# A nanobody against an acidic surface of Rad50

The target was the DNA repair protein Rad50 from Arcobacteraceae, represented by a sequence that may cover only one domain. The nanobody's site was mostly helical and rich in acidic residues, with tyrosines and aliphatic side chains among them.

Target sequence: MNAKIKQLKDILEDDALLELDETIKEVSKNIKTEDDKEELQYLKDLKKYFEEVLVAISKDELEVEQAEDILAVLNEMQLEDDI

Starting nanobody: EVQLVESGGGLVQPGGSLRLSCAASGRTSRVNLMAWYRQAPGKGRELVAGITRADHTYYADSVKGRFTISRDNAKNTLYLQMNSLRPEDTAVYYCAALKIPHVLFSDTGEEDFDYWGQGTLVTVSS

The two are predicted to dock like this:
Amino acid sequence: MNAKIKQLKDILEDDALLELDETIKEVSKNIKTEDDKEELQYLKDLKKYFEEVLVAISKDELEVEQAEDILAVLNEMQLEDDI
Amino acid sequence: EVQLVESGGGLVQPGGSLRLSCAASGRTSRVNLMAWYRQAPGKGRELVAGITRADHTYYADSVKGRFTISRDNAKNTLYLQMNSLRPEDTAVYYCAALKIPHVLFSDTGEEDFDYWGQGTLVTVSS
């Protein structure tokens, strides 16, 4: 397994999906506005996307270029969460 | 919300060059794929070029070697450098942005893009 693909798999399984599930749970408890509903739908769509990425990795169908793109997405999310 | 504003269109002779700009503002941190589309009179929109957050680029066969997509992260601006322009490049050019890409770029279609600019007209004629 390519080092970038392994890094992505580890981050998704050990970190990103767990944090995303907790965020979805928290947002779901406090829906008050249309903006809240849009945020919840975005988070659910993102979870589905990450799960599809893990399926592609398990089938050896993810290319290194795609893994780099997804890692860039995760890095941007982490920076925003830290702020 | 993300707002996209194109500029740089105009009238140019065949063989000429233009550089299009797309200024992005708002929640741009969620944008993971940007693209240029074009729509010739009476035609549907077609993909011209795309660029990912990791700077991987994609081009329609009809523009490869003539057009270059790029971006300036400090300015939140997407560019399209168009060289060796031909009359068939005449179209309204649109900037588009997508939040959640497909695992394979080839599965991404026009209907998947979340945000669109208003367009800038490029006319290539003698």
């Amino acid at each position: 397994m390519n080092a970038k693909i392994k890094q992505l798999k580890d981050i998704l399984e050990d970190d990103a999906l767990l944090e995303l599930d907790e965020t979805i749970k928290e947002v779901s408890k406090n829906i008050k506005t249309e903006d809240d509903k849009e945020e919840l739908q975005y988070l659910k769509d993102l979870k589905k996307y990450f799960e599809e990425v893990l399926v592609a990795i398990s089938k050896d169908e993810l290319e290194v270029e795609q893994a780099e793109d997804i890692l860039a997405v995760l890095n941007e999310m982490q920076l925003e969460d830290d702020i | 919300e993300v707002q996209l504003v194109e500029s740089g269109g105009g009238l140019v002779q065949p063989g000429g060059s233009l550089r299009l700009s797309c200024a992005a503002s708002g929640r741009t941190s969620r944008v993971n794929l940007m693209a240029w589309y074009r729509q010739a009179p009476g035609k549907g929109r077609e993909l011209v070029a795309g660029i990912t957050r990791a700077d991987h680029t994609y081009y329609a066969d009809s523009v490869k070697g003539r057009f270059t997509i790029s971006r300036d992260n400090a300015k939140n601006t997407l560019y399209l450098q168009m060289n060796s322009l031909r009359p068939e490049d005449t179209a309204v050019y649109y900037c588009a942005a997508l939040k959640i890409p497909h695992v394979l770029f080839s599965d991404t279609g026009e209907e998947d893009f979340d945000y669109w600019g208003q367009g800038t007209l490029v006319t290539v004629s003698s």

All structures and binding effects described here were predicted by computation, not measured. Residues are numbered sequentially along each chain, without an antibody numbering scheme.

All three binding loops of the starting nanobody met the target. In CDR1, R30 formed a salt bridge with target E39. In CDR2, T52 and H56 hydrogen-bonded to target D69, while I100, P101 and V103 of CDR3 gathered around target Y49. Each mutant was made from, and compared with, the best design so far, called the incumbent.

## Contacts across the three loops

Mutant 1, T28->I/N32->L/L104->N/F105->Y, was expected to enhance affinity and became the incumbent. Whereas F105 had made no stable contact, tyrosine lay against target Q66 and hydrogen-bonded to target D69, a bond its added hydroxyl allows. Binder residue 28 remained out of contact, residue 32 stayed against target V73, and residue 104 still grazed target Q66. The hydroxyl was a plausible contributor, but no single replacement could be credited.

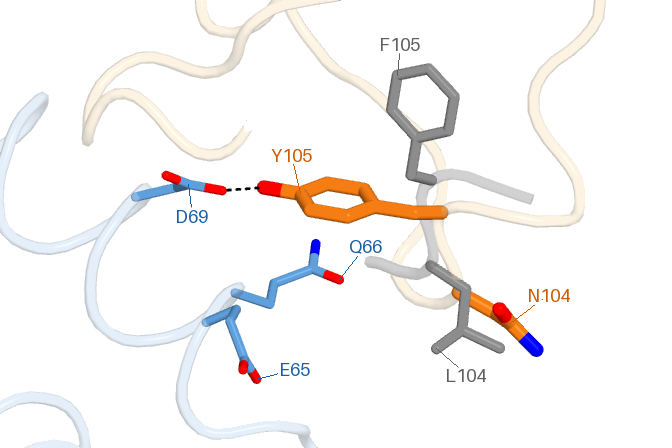
F105->Y and L104->N are shown near target E65, Q66 and D69, with old side chains gray, new ones orange and target residues blue. Throughout, dashed lines are the polar contacts of just the one model drawn; the text counts only contacts that most of the models share.

Mutant 2 combined S29->R/T52->Y/H56->R/V103->T and was expected to reduce affinity greatly. It could not be placed reliably on the target, so its contacts were unknown. Larger side chains may have disrupted the bonds from T52 and H56 to target D69, and threonine brought polarity to a position used for hydrophobic packing.

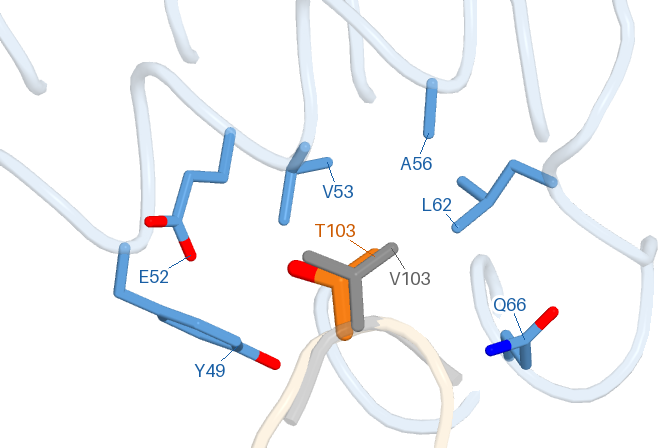
V103->T is shown with target Y49, E52, V53 and Q66.

With S29->Y, mutant 3 left predicted affinity essentially unchanged and was not kept. Serine had only brushed target V73 and D82, and tyrosine likewise skimmed target E39 and E80. Binder R27 gained a salt bridge to target D35 while binder K99 lost contact with target Y42, so small changes may have cancelled.

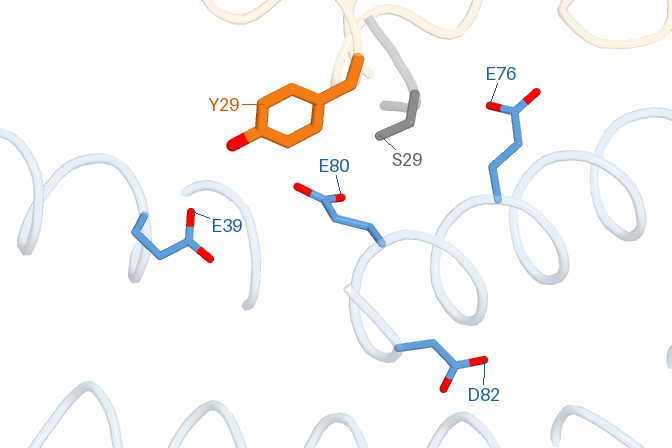
S29->Y is shown with target E39, E76, E80 and D82.

Mutant 4, Y105->H, made little difference to expected affinity, and tyrosine stayed. Histidine only grazed target Q66 and D69, giving up the tyrosine's packing and hydrogen bond. This tolerance cautioned against attributing the gain in mutant 1 to that bond alone.

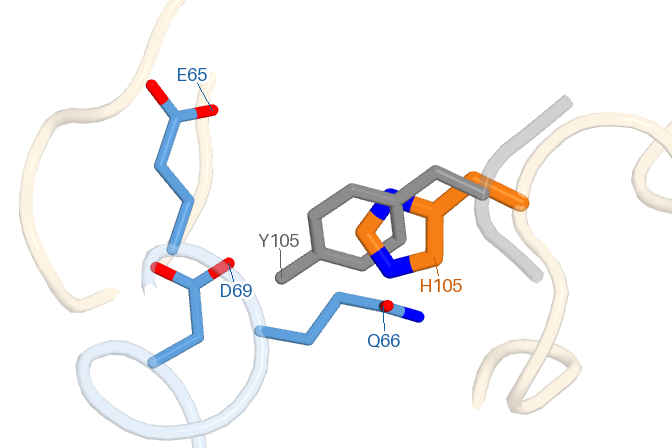
Y105->H appears beside target E65, Q66 and D69.

In mutant 5, L32->N restored the starting residue and was expected to enhance affinity. Both side chains rested on target V73. Elsewhere, binder S29 and R53 gained packing against target E76, although R53 lost its salt bridge there. A polar amide may have suited these acidic surroundings better than leucine. The mutant became the incumbent, retaining I28, N104 and Y105, and showed that a favorable combination can contain an unfavorable replacement.

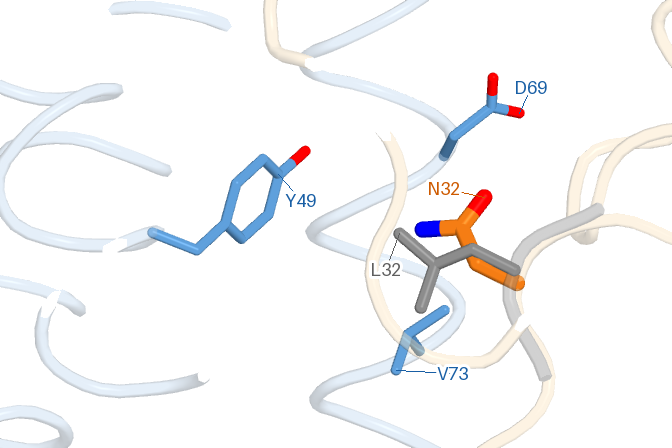
L32->N is shown among target Y49, D69 and V73.

For mutant 6, S29->G/V31->A/T52->E/R53->L, a large reduction in affinity was predicted, and no dependable binding arrangement emerged. Glutamate would have put a negative charge beside target D69, the partner of T52. Leucine removed the positive charge of R53, which had lain along target A72, V73 and E76. Both changes seemed ill suited to an acidic surface, but their effects could not be separated from the others.

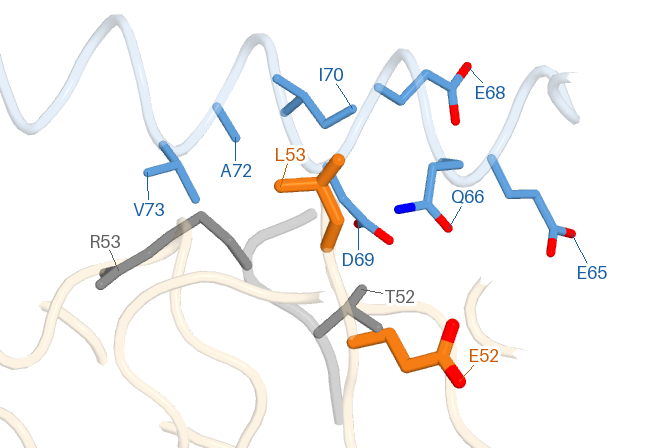
R53->L and T52->E are shown near target D69, A72 and V73, with the mutant laid onto the incumbent's pose.

Mutant 7, R30->I/R53->K/H56->A/V103->L, was expected to reduce affinity sharply, and its placement was uncertain. Isoleucine could not reproduce the salt bridge from R30 to target E39, nor could alanine supply the histidine's hydrogen bonds to target E68 and D69. The milder replacements at binder positions 53 and 103 could not be judged individually.

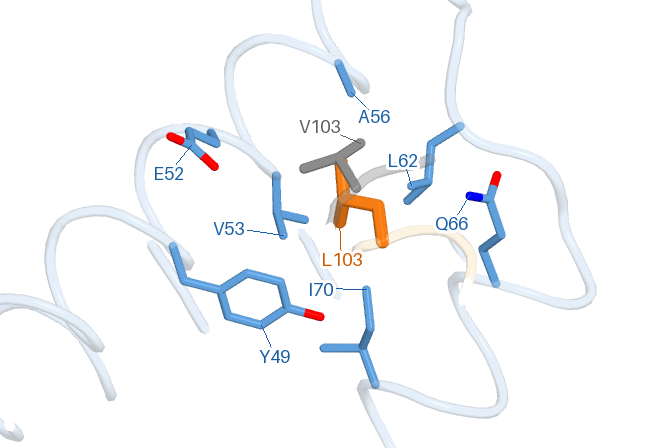
V103->L appears with target Y49, V53, L62 and I70.

## The flanks of CDR3 and CDR1

Mutant 8 carried S106->R, which was expected to leave affinity about the same and was not retained. Serine had no lasting contact, whereas arginine formed a salt bridge with target E65. Among other shifts, binder A54 lost its packing on target E68 and its backbone hydrogen bond to target D69, perhaps offsetting the new charge pair.

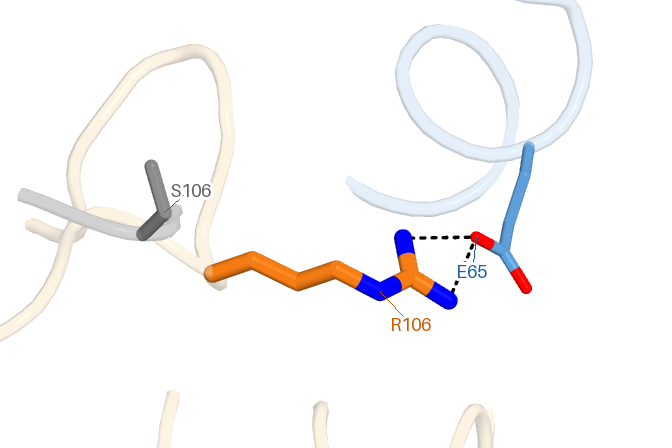
S106->R is shown beside target E65.

R27->S, in mutant 9, brought a steep fall in predicted affinity. Arginine had formed salt bridges with target E39 and D82, while the short, neutral serine reached neither. Positive charge therefore appeared more valuable here than at binder position 106.

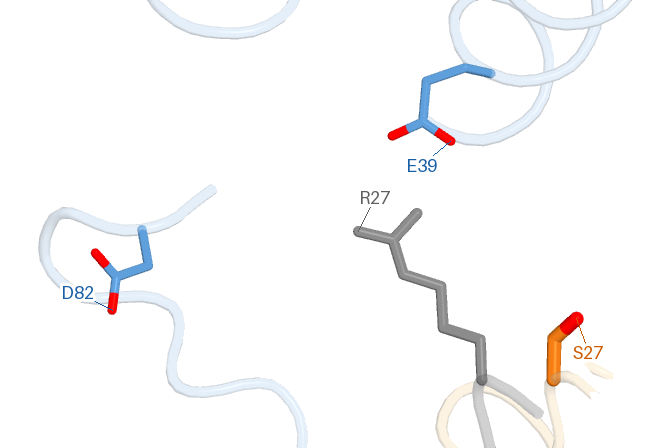
R27->S is shown with target E39 and D82.

Mutant 10, L98->V, was expected to reduce affinity greatly. Neither side chain made steady contact with the target, so direct contacts did not explain the result. Binder H102 lost its backbone hydrogen bond to target Q66, suggesting that leucine might have supported the shape of CDR3.

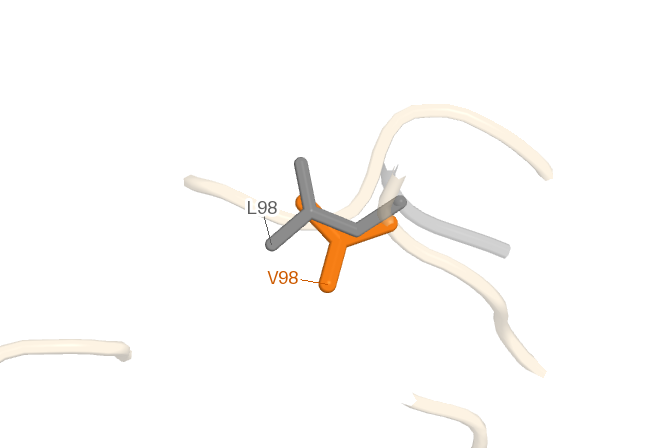
L98->V is shown with no target residue close enough to draw.

## Around the target's tyrosines and neighboring acids

Mutant 11 carried V103->T alone, and predicted affinity dropped severely. Valine had nestled against target Y49, E52 and V53, but the threonine mutant had no reliable position on the target. The two side chains have nearly the same shape, so the likely cost was placing a hydroxyl where a methyl group had packed. This replacement could have been enough to account for mutant 2, though it did not clear the others made there.

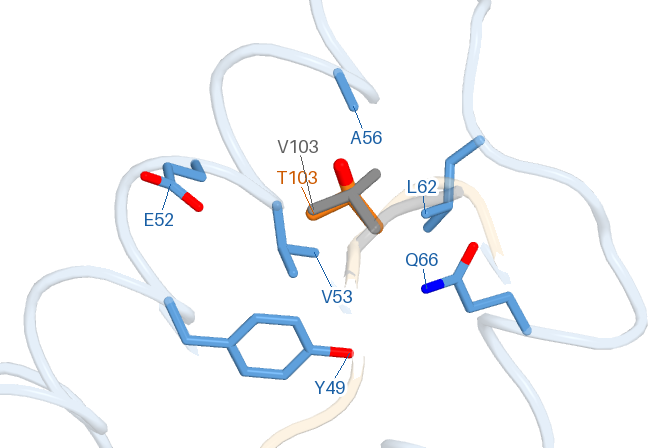
V103->T appears among target Y49, E52, V53 and A56.

In mutant 12, R30->S was expected to reduce affinity substantially. Arginine had paired with target E39 and lain against target Y42 and M77. Serine kept only the tyrosine contact, suggesting that the position needed charge, reach or both.

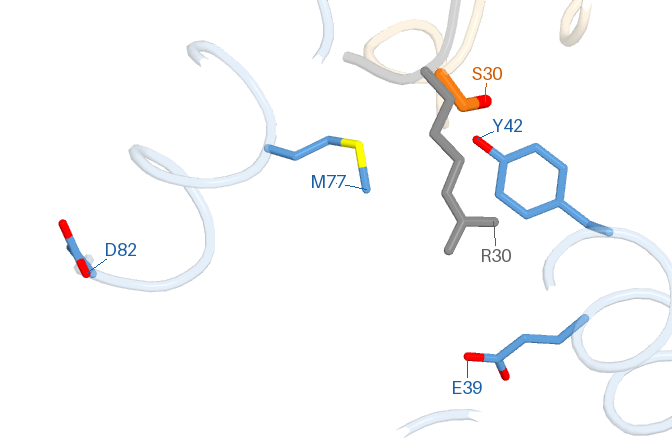
R30->S is shown with target E39, Y42, M77 and D82.

Mutant 13, S29->N/V31->A/T52->Y/R53->S, had far lower predicted affinity and gave no trustworthy complex. In the incumbent, S29 touched target E76 and E80 and hydrogen-bonded to target D82, while V31 only grazed target V73. Tyrosine may have crowded the spot beside target D69, and serine lacked the reach of R53. Every mutant that altered T52 fared poorly, but none altered it alone.

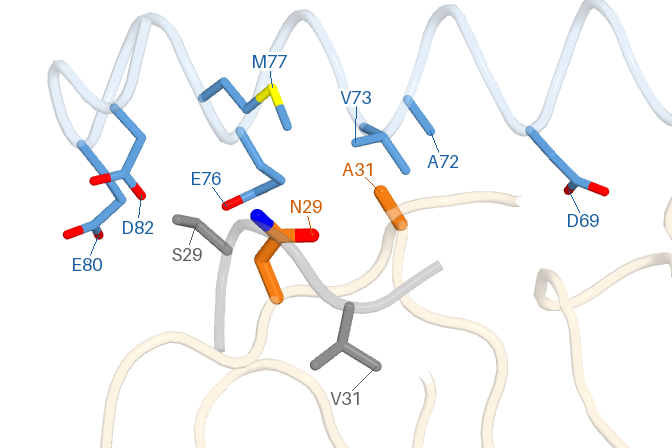
S29->N and V31->A are shown near target V73, E76, E80 and D82, with the mutant laid onto the incumbent's pose.

With R30->Y, mutant 14 was expected to reduce affinity markedly. The ring packed against target E38 and Y42, but the salt bridge to target E39 and the contact with target M77 disappeared. Binder R27 also lost its bridge to target E39. Taken with the serine result, this suggested that bulk could not substitute for arginine's charge.

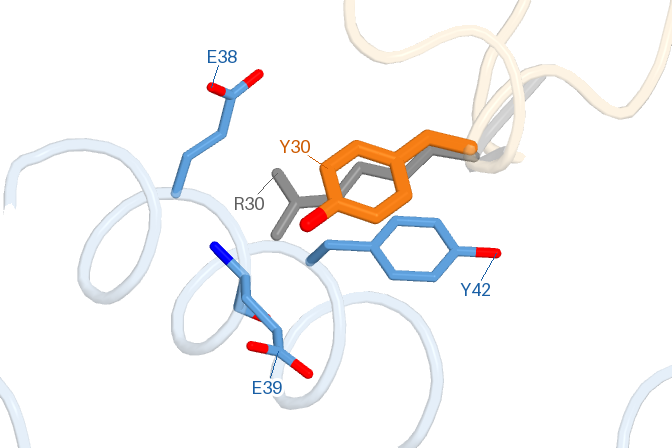
R30->Y is shown near target E38, E39 and Y42, with the incumbent laid onto the mutant's pose.

For H102->S, mutant 15, the prediction was a large loss of affinity. The backbone hydrogen bond to target Q66 gave way to a glancing contact with target Y49, and binder S29 and A54 lost some packing. Because the lost bond involved backbone, histidine may have acted indirectly, through loop conformation.

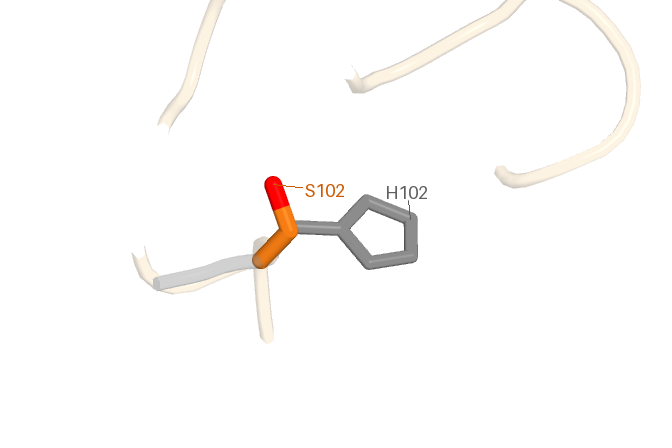
H102->S is shown with no target residue near enough to include.

Mutant 16, N32->Q, was expected to enhance affinity and replaced the incumbent. Glutamine preserved the packing on target V73 and added a hydrogen bond to target Y49. Its extra methylene probably brought the amide within reach of the tyrosine. This fitted the order at binder position 32, where glutamine led asparagine and asparagine led the nonpolar leucine.

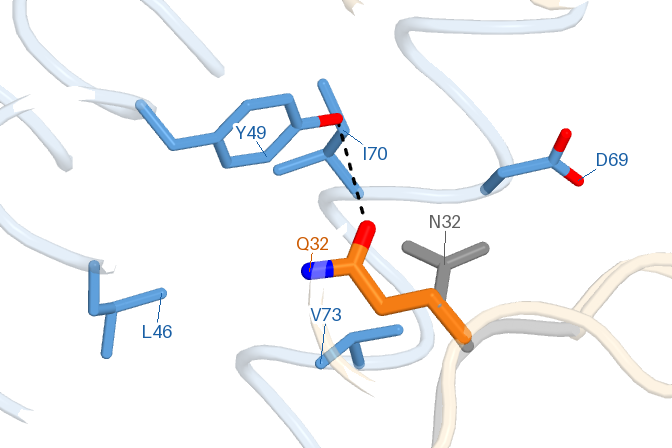
N32->Q appears among target L46, Y49, D69, I70 and V73.

## The whole interface

Mutant 16 was the best design overall, differing from the start by T28->I/N32->Q/L104->N/F105->Y. Together these replacements were expected to enhance affinity greatly, although confidence in the modelled interface was moderate.

Final nanobody: EVQLVESGGGLVQPGGSLRLSCAASGRISRVQLMAWYRQAPGKGRELVAGITRADHTYYADSVKGRFTISRDNAKNTLYLQMNSLRPEDTAVYYCAALKIPHVNYSDTGEEDFDYWGQGTLVTVSS

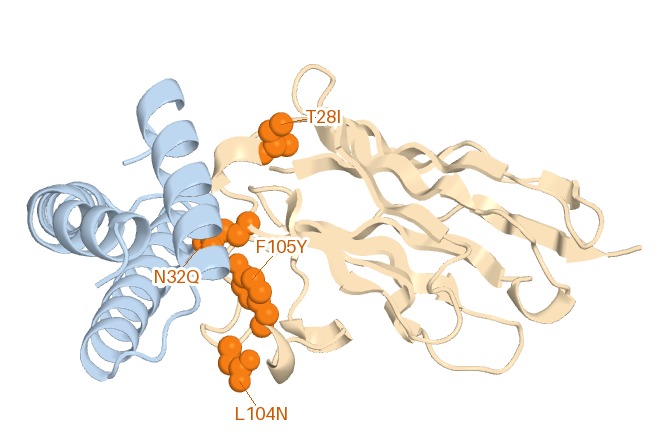
The final complex is shown with the target pale blue, the binder pale orange and side chains that differ from the start as orange spheres.

The predictions favored a binder with arginines at positions 27 and 30 facing target E39, the former also reaching target D82. At position 32, they favored an amide long enough to bond to target Y49 while resting on target V73. In CDR3, I100, P101 and V103 supplied nonpolar packing around target Y49, though only valine was varied. They also supported keeping binder T52, R53 and H56 along the target helix from E65 to E76, on evidence from combined replacements only.

Binder positions 29, 105 and 106 each tolerated a single replacement without benefit. The changes to avoid, according to the predictions, were removing either CDR1 arginine, introducing polarity at V103, and shortening L98 or H102, whose side chains appeared to matter despite making little direct contact with the target.